# Designing a minibinder against the phosphatase KdsC

A phenylalanine on a strand of the target lies in the middle of this binding site. The target is 3-deoxy-D-manno-octulosonate 8-phosphate phosphatase KdsC from Pseudoalteromonas, and its designed partner is a 63-residue minibinder. However plausible they seem, all structures and binding effects here are computed predictions, not measurements.

Target sequence: MNIENAKKIRMVILDVDGVMTNGLVGYQAEQRVKFFHSQDDHLIRMTIREGLPVGIISGRADPANTEHADELGMAPCYFGEIVKLNAFTRLLETYQLSAEQCLYMGDDLMDIPVMRLVGVAVCPADATPEAKEAAHWITNANGGHGAVREVLVALLKAQGLWQQATQRYLI

Starting design: MRRYDYPVVVYVNERENIPGVIEMIRQQMGADPDEELVVEVYEYESPDGKRRFRLIASARPRR

The predicted pose of the binder on its target:
Amino acid sequence: MNIENAKKIRMVILDVDGVMTNGLVGYQAEQRVKFFHSQDDHLIRMTIREGLPVGIISGRADPANTEHADELGMAPCYFGEIVKLNAFTRLLETYQLSAEQCLYMGDDLMDIPVMRLVGVAVCPADATPEAKEAAHWITNANGGHGAVREVLVALLKAQGLWQQATQRYLI
Amino acid sequence: MRRYDYPVVVYVNERENIPGVIEMIRQQMGADPDEELVVEVYEYESPDGKRRFRLIASARPRR
Repeated sequence: MNIENAKKIRMVILDVDGVMTNGLVGYQAEQRVKFFHSQDDHLIRMTIREGLPVGIISGRADPANTEHADELGMAPCYFGEIVKLNAFTRLLETYQLSAEQCLYMGDDLMDIPVMRLVGVAVCPADATPEAKEAAHWITNANGGHGAVREVLVALLKAQGLWQQATQRYLI
Repeated sequence: MRRYDYPVVVYVNERENIPGVIEMIRQQMGADPDEELVVEVYEYESPDGKRRFRLIASARPRR
């Protein structure tokens, strides 16, 4: 991660499927089932607590996404966004941010228009080839398997927030 | 399918769906035959007034 660009970040924006999850969706009866990684969630809470908002832009309006985002305190959240660039444009306007001040993590074609604009574009190791080409940085971990944690640890370190964020854990 | 080394969080809409979702979790975690699946179930009321369930699941060695 480029440290100078990381220092400018004021908001983190995550895709859900393939980033916060492994991208697979199962069905039990008519219910969609997906798997969130608890250690990603821990770092999301930690990052928000340190004053860096962590939000979502997702093409899917899955109730699990809303419930999980609420549980973690994630904001802003844009669900059901077929064209993610439209949600991103509204986000920048609403929060008075430049694209350079955003970190965006995506894994597939629909993420690329946003990834090409942000100050830090990231994808997980198992992202599509096209997303990897657009990314500034590719994580070692896969989506839903710690990729979000990997990014947030690096971001907190680059902003000089890691020591204070982890002080309660005596490390 | 990649094994999950850390707990996963899964949402379930109906109590009767929990056993089937637990089986999905077992398959996704890729637990070894020597491991047991430990699932914590948290019941809560969603903003739409419905009772829903948040499962936190991990695999651990059998005792």

The binder's first strand and the loop before it form backbone hydrogen bonds with target F36 and S38. That strand and the binder's helix close around the phenylalanine, F35, while the other strands reach the target helix carrying E67 and E71. Each variant is built on and compared with the current lead, initially the starting design.

## The binder's helix and first strand

G20S replaces a glycine in the binder's helix that only grazes target Q28. The variant is a poorer predicted binder. Serine forms a hydrogen bond to that glutamine, but binder M24 loses contact with it and binder R2 leaves target H145. The new bond may not repay the lost packing.

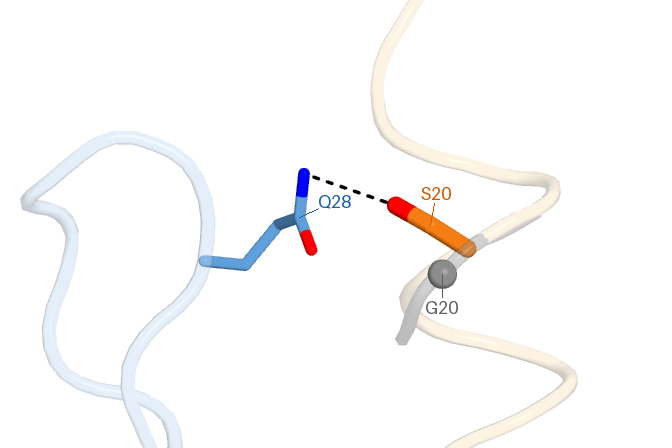
G20S beside target Q28, with the old residue in gray, the new one in orange and the target in blue. In every panel, a dashed line is a polar contact in that particular model; the text follows the consensus of the predictions, so the two can differ.

Y11I replaces a first-strand tyrosine that rests against target F36, A64, E67 and H68 and hydrogen-bonds to H68. This is expected to hurt. Isoleucine keeps only the A64 contact and a backbone bond to target Q31, probably because it lacks the ring's reach and hydroxyl.

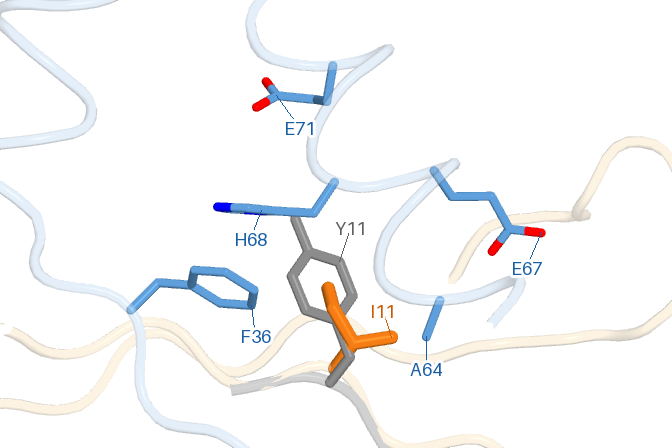
Y11I among target F36, A64, E67 and H68.

## The N-terminal loop and adjoining strand

P7T changes the loop proline whose backbone bonds to target S38. Predicted binding is about the same, and the starting design stays. Threonine keeps the backbone pairing and touches S38, perhaps offsetting the contacts that binder R2 and Y4 lose around target H145 and N22.

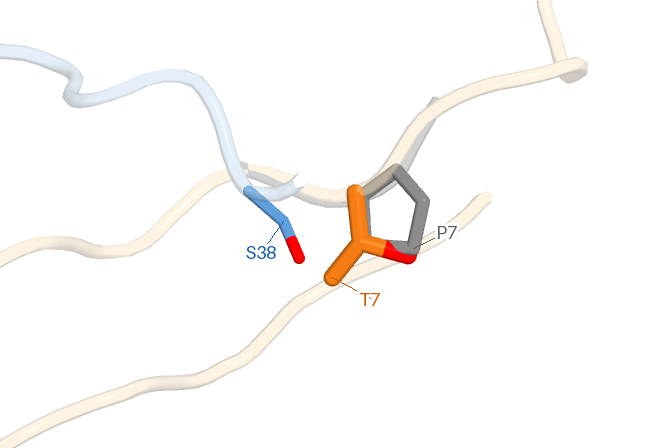
P7T next to target S38.

R2Q replaces a loop arginine lying against target H145. The variant is superior by the score and becomes the current lead. Glutamine keeps that contact and adds a hydrogen bond to target N142, while binder Y4 gains contact with target F35. A shorter, neutral amide, able to both donate and accept hydrogen bonds, seems to suit this polar patch.

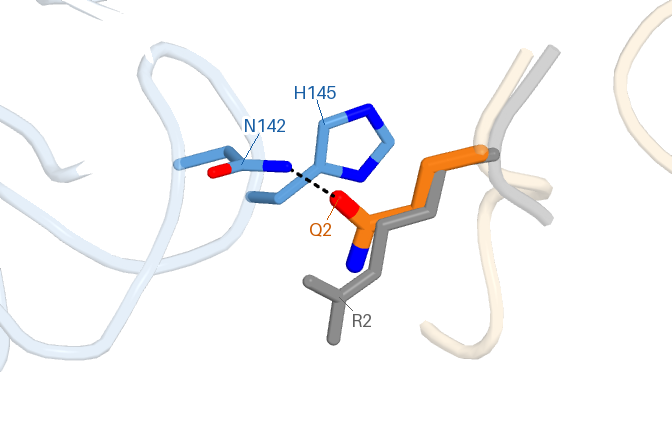
R2Q with target N142 and H145.

Q2T alters that glutamine, and V8I accompanies it at a first-strand valine touching target F35. Together they are expected to hurt. The H145 and F35 contacts survive, but the bond to target N142 disappears. Threonine may be too short to make it, though either replacement could be responsible for the outcome.

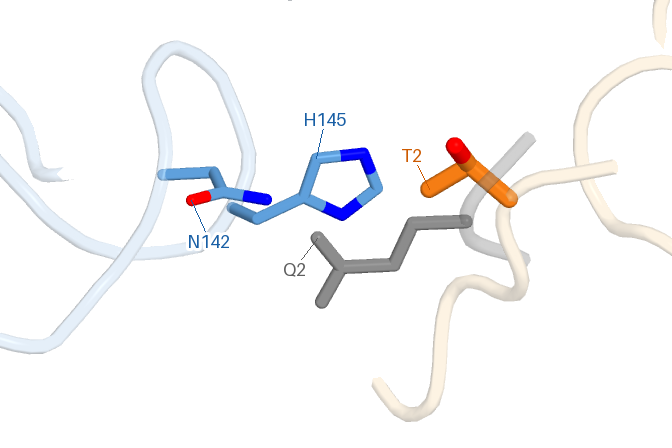
Q2T near target N142 and H145.

P7L puts leucine in place of the proline bonded to target S38. The result is inferior by the score. The backbone bonds persist, and binder M1 loses contact with target L24. Local contacts do not explain the decline, although proline's rigidity may help position the loop.

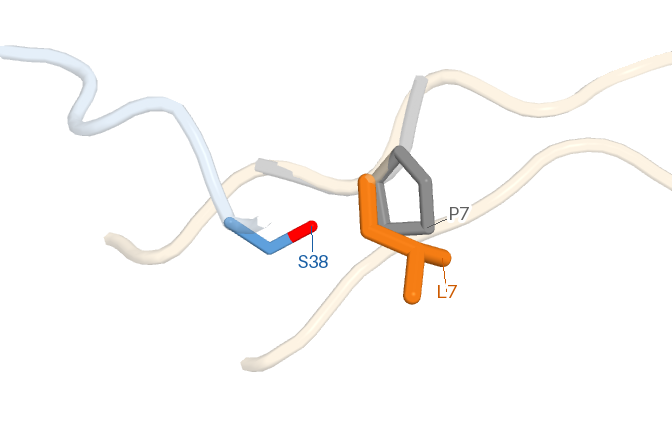
P7L beside target S38.

V10L and Y11N change first-strand neighbours: a valine on target F35 and the tyrosine spanning target F36, A64, E67 and H68. The pair makes a poorer predicted binder. Leucine adds target V33, while asparagine bonds to Q31 and H68 but loses the ring's packing. Binder R52 gains target E67, but binder R54 loses its salt bridge to target E71. Hydrogen bonding alone may not substitute for the ring, though the replacements cannot be judged separately.

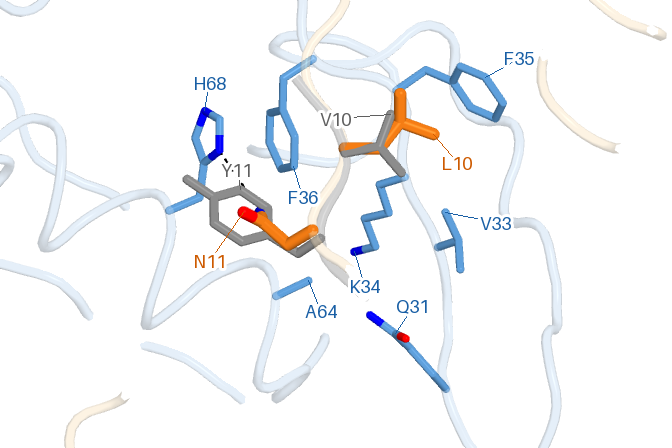
V10L and Y11N with target Q31, V33, F35, F36 and H68.

V8A trims a strand valine that leans on target F35. By the score, the variant is inferior. Alanine still touches F35, but it offers less hydrophobic surface and favors strands less than valine does, either of which could matter.

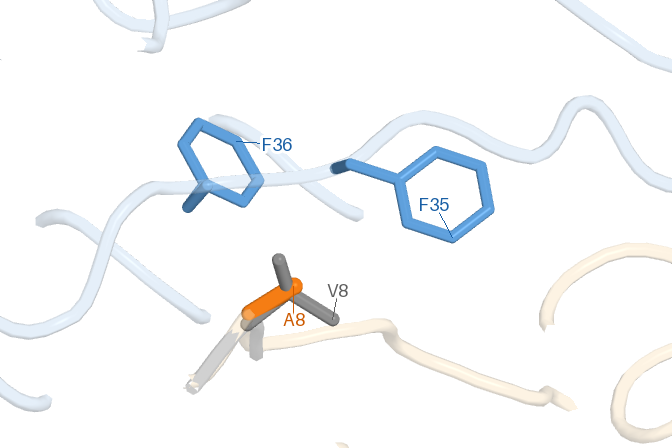
V8A beside target F35 and F36.

## Across the binder's sheet

S46G removes a second-strand side chain at the fringe of target E67. The variant is about level by the score and is not kept. Glycine makes no lasting contact, while binder P47 settles against E67, suggesting that the serine contributes little in this design.

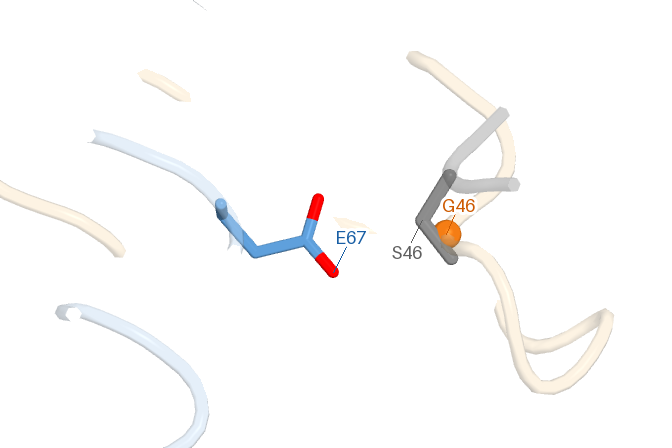
S46G near target E67.

V9I enlarges a first-strand valine that touches target H68 and pairs through its backbone with target F36. It is expected neither to help nor to hurt, so valine stays. Isoleucine keeps both interactions and adds packing against target F36 and S38. There seems to be room for the extra carbon, but little reward.

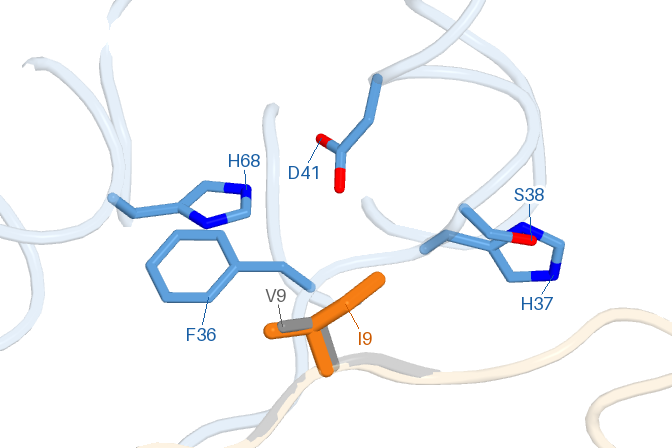
V9I among target F36, S38 and H68.

## Along the N-terminal loop

Y4N replaces a loop tyrosine that hydrogen-bonds to target N22 and lies against target F35 and H145. The variant is a poorer predicted binder. Asparagine holds no stable contact, and binder M1, Q2 and V8 also lose interactions, although binder Q28 picks up a bond to N22. The ring plausibly anchors the whole loop.

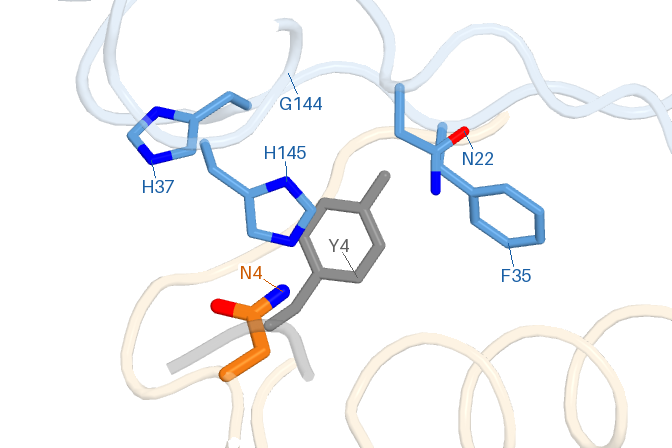
Y4N with target N22, F35 and H145.

P7T again replaces the proline at target S38, now in a binder carrying Q2. This time it is expected to hurt. Threonine pairs with and touches S38 as before, but binder M1 leaves target L24, and the contacts with target N142 and F35 that arrived with R2Q vanish. Proline may matter more once the loop has these interactions to lose.

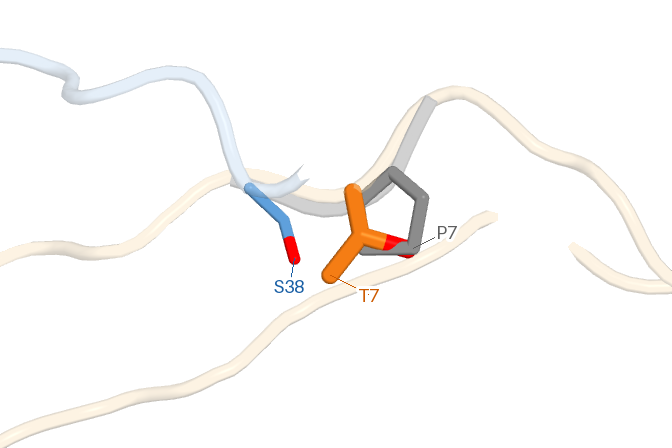
P7T alongside target S38.

## Around the target's strands

Y11L replaces the strand tyrosine between target F36 and H68, while M24K replaces a helix methionine lying along target G26, Y27 and V33. The variant is a far poorer predicted binder, and it cannot be placed reliably on the target. With no trustworthy contacts to read, removing the ring and burying a charge are both possible causes.

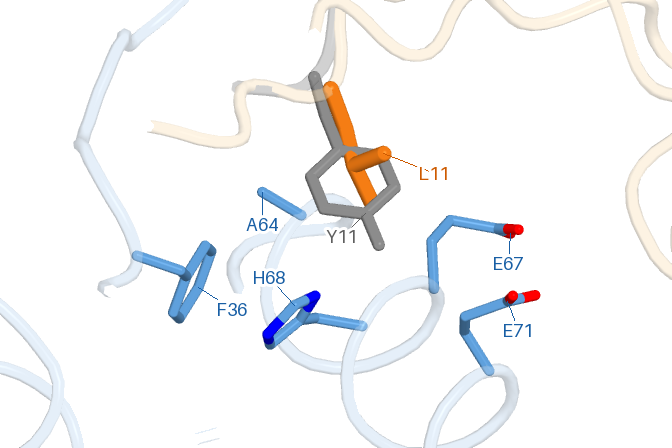
Y11L, overlaid on the earlier design's pose, with target F36, A64, E67 and H68.

R3S changes a loop arginine that skims target H145, and V8I changes the strand valine on target F35. The combination is inferior by the score. Both new residues keep much the same contacts, but binder Y4 leaves F35. Both variants containing V8I fare worse, which hints at crowding, though neither tests it alone.

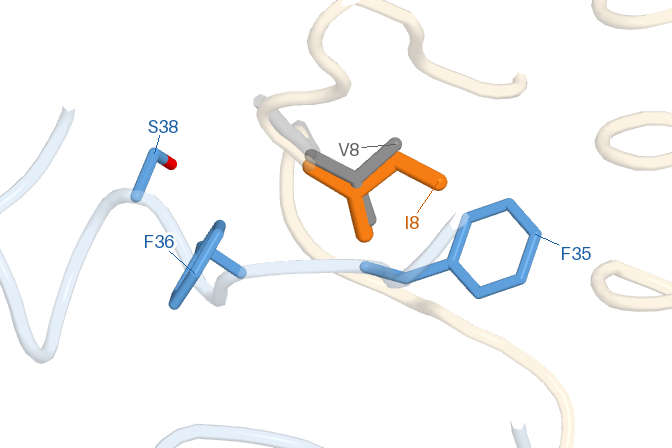
V8I near target F35, F36 and S38.

## Binder loops facing the target's helices

Y6H replaces a loop tyrosine resting on target H37 and Q39, and P47V replaces a loop proline that just reaches target E67 and D70. This variant is a better predicted binder, and both replacements enter the current lead. Histidine keeps the packing and adds a hydrogen bond to Q39. Valine sits against E67 and D70 and bonds to E67 through its backbone, while binder S46 also meets E67. The polar ring, the backbone NH that proline lacks, or both may explain the gain.

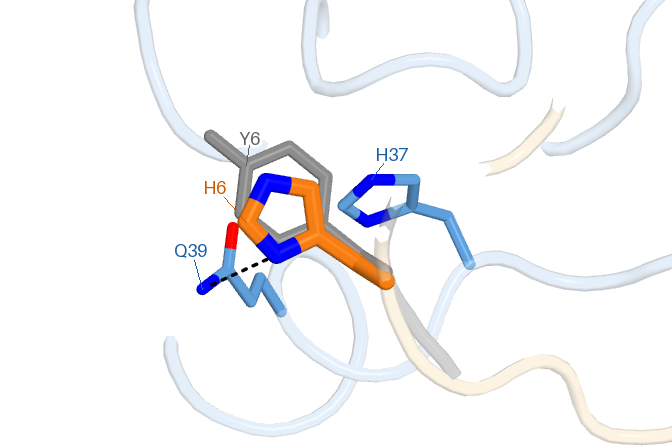
Y6H with target H37 and Q39.

N13F replaces an asparagine just beyond the first strand, which touches target Q31 and bonds to it through the backbone. The replacement is expected to help and is carried forward. Phenylalanine keeps those interactions and reaches target P63 and A64, whose nonpolar surfaces probably suit the ring. Binder M24 regains target Q28, and binder Y44 and S46 now hydrogen-bond to target E67 as V47 lets go of it.

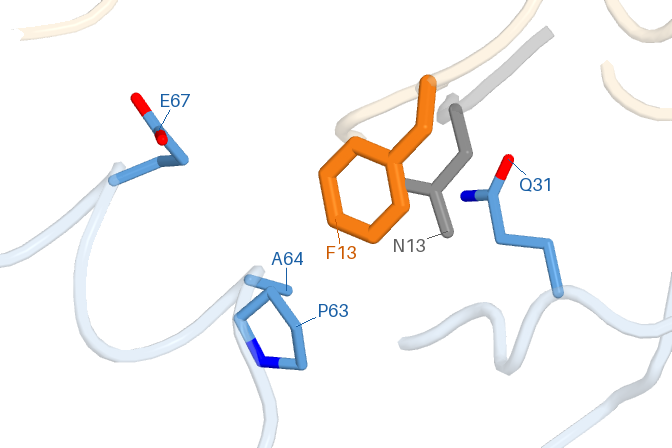
N13F among target Q31, P63 and A64.

## The binder's helix over target F35

Q28A shortens the binder's own Q28, a helix residue touching target F35. Predicted binding hardly changes, and the current lead stands. Alanine still meets F35, although binder M24 loses target Q28. The amide appears dispensable here.

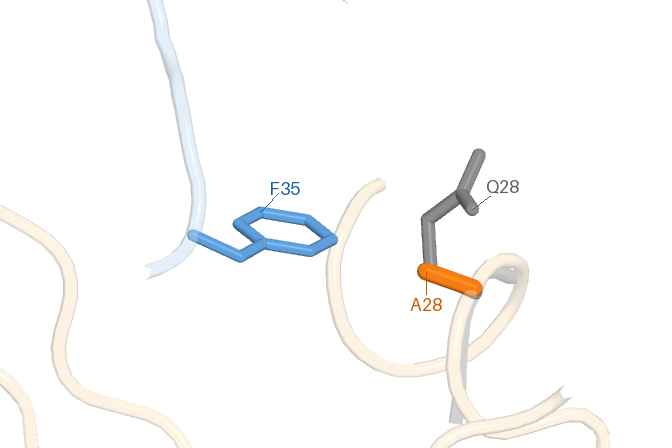
Binder replacement Q28A beside target F35.

V10A in the first strand and I25T in the helix change side chains that both press on target F35. The variant is far inferior by the score, with no dependable binding arrangement. Smaller or more polar residues probably cover F35 poorly and may loosen the binder's own fold, but their separate effects are unknown.

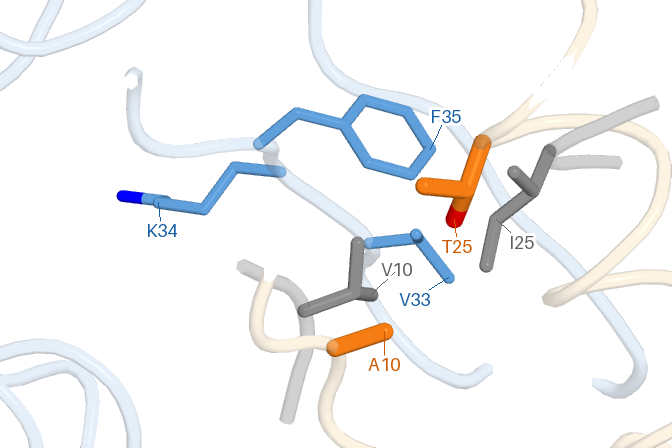
V10A and I25T with target V33, K34 and F35.

## The interface as a whole

The best design carries R2Q, Y6H, N13F and P47V. It is a far better predicted binder than the start, with a confidently modelled interface.

Final design: MQRYDHPVVVYVFERENIPGVIEMIRQQMGADPDEELVVEVYEYESVDGKRRFRLIASARPRR

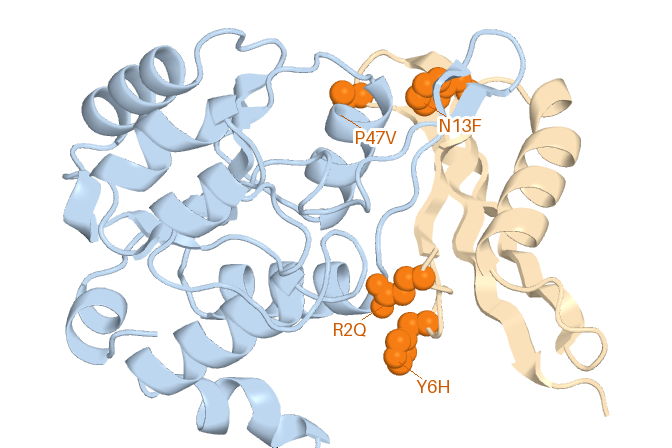
The final complex, with the target pale blue, the binder pale orange and the side chains from R2Q, Y6H, N13F and P47V as orange spheres.

The predictions favor a binder that pairs its backbone with target F36 and S38 and surrounds target F35 with the branched hydrophobic side chains V8, V10 and I25, with M24 along the neighbouring target strands. They favor aromatic rings where one side chain can span a broad surface: tyrosine at binder positions 4 and 11, and phenylalanine at 13. In the N-terminal loop they prefer glutamine at 2, facing target N142, and proline at 7. Binder H6 and V47 are supported only as a pair.

The predictions argue against shrinking the binder's Y4, Y11 or V8, putting serine at 20, or trimming V10 and I25 together. Isoleucine at 8 and lysine at 24 are suspect, though neither is tested alone. Binder positions 9, 28 and 46 tolerate the replacements tried, and an added contact is not expected to help merely because it forms.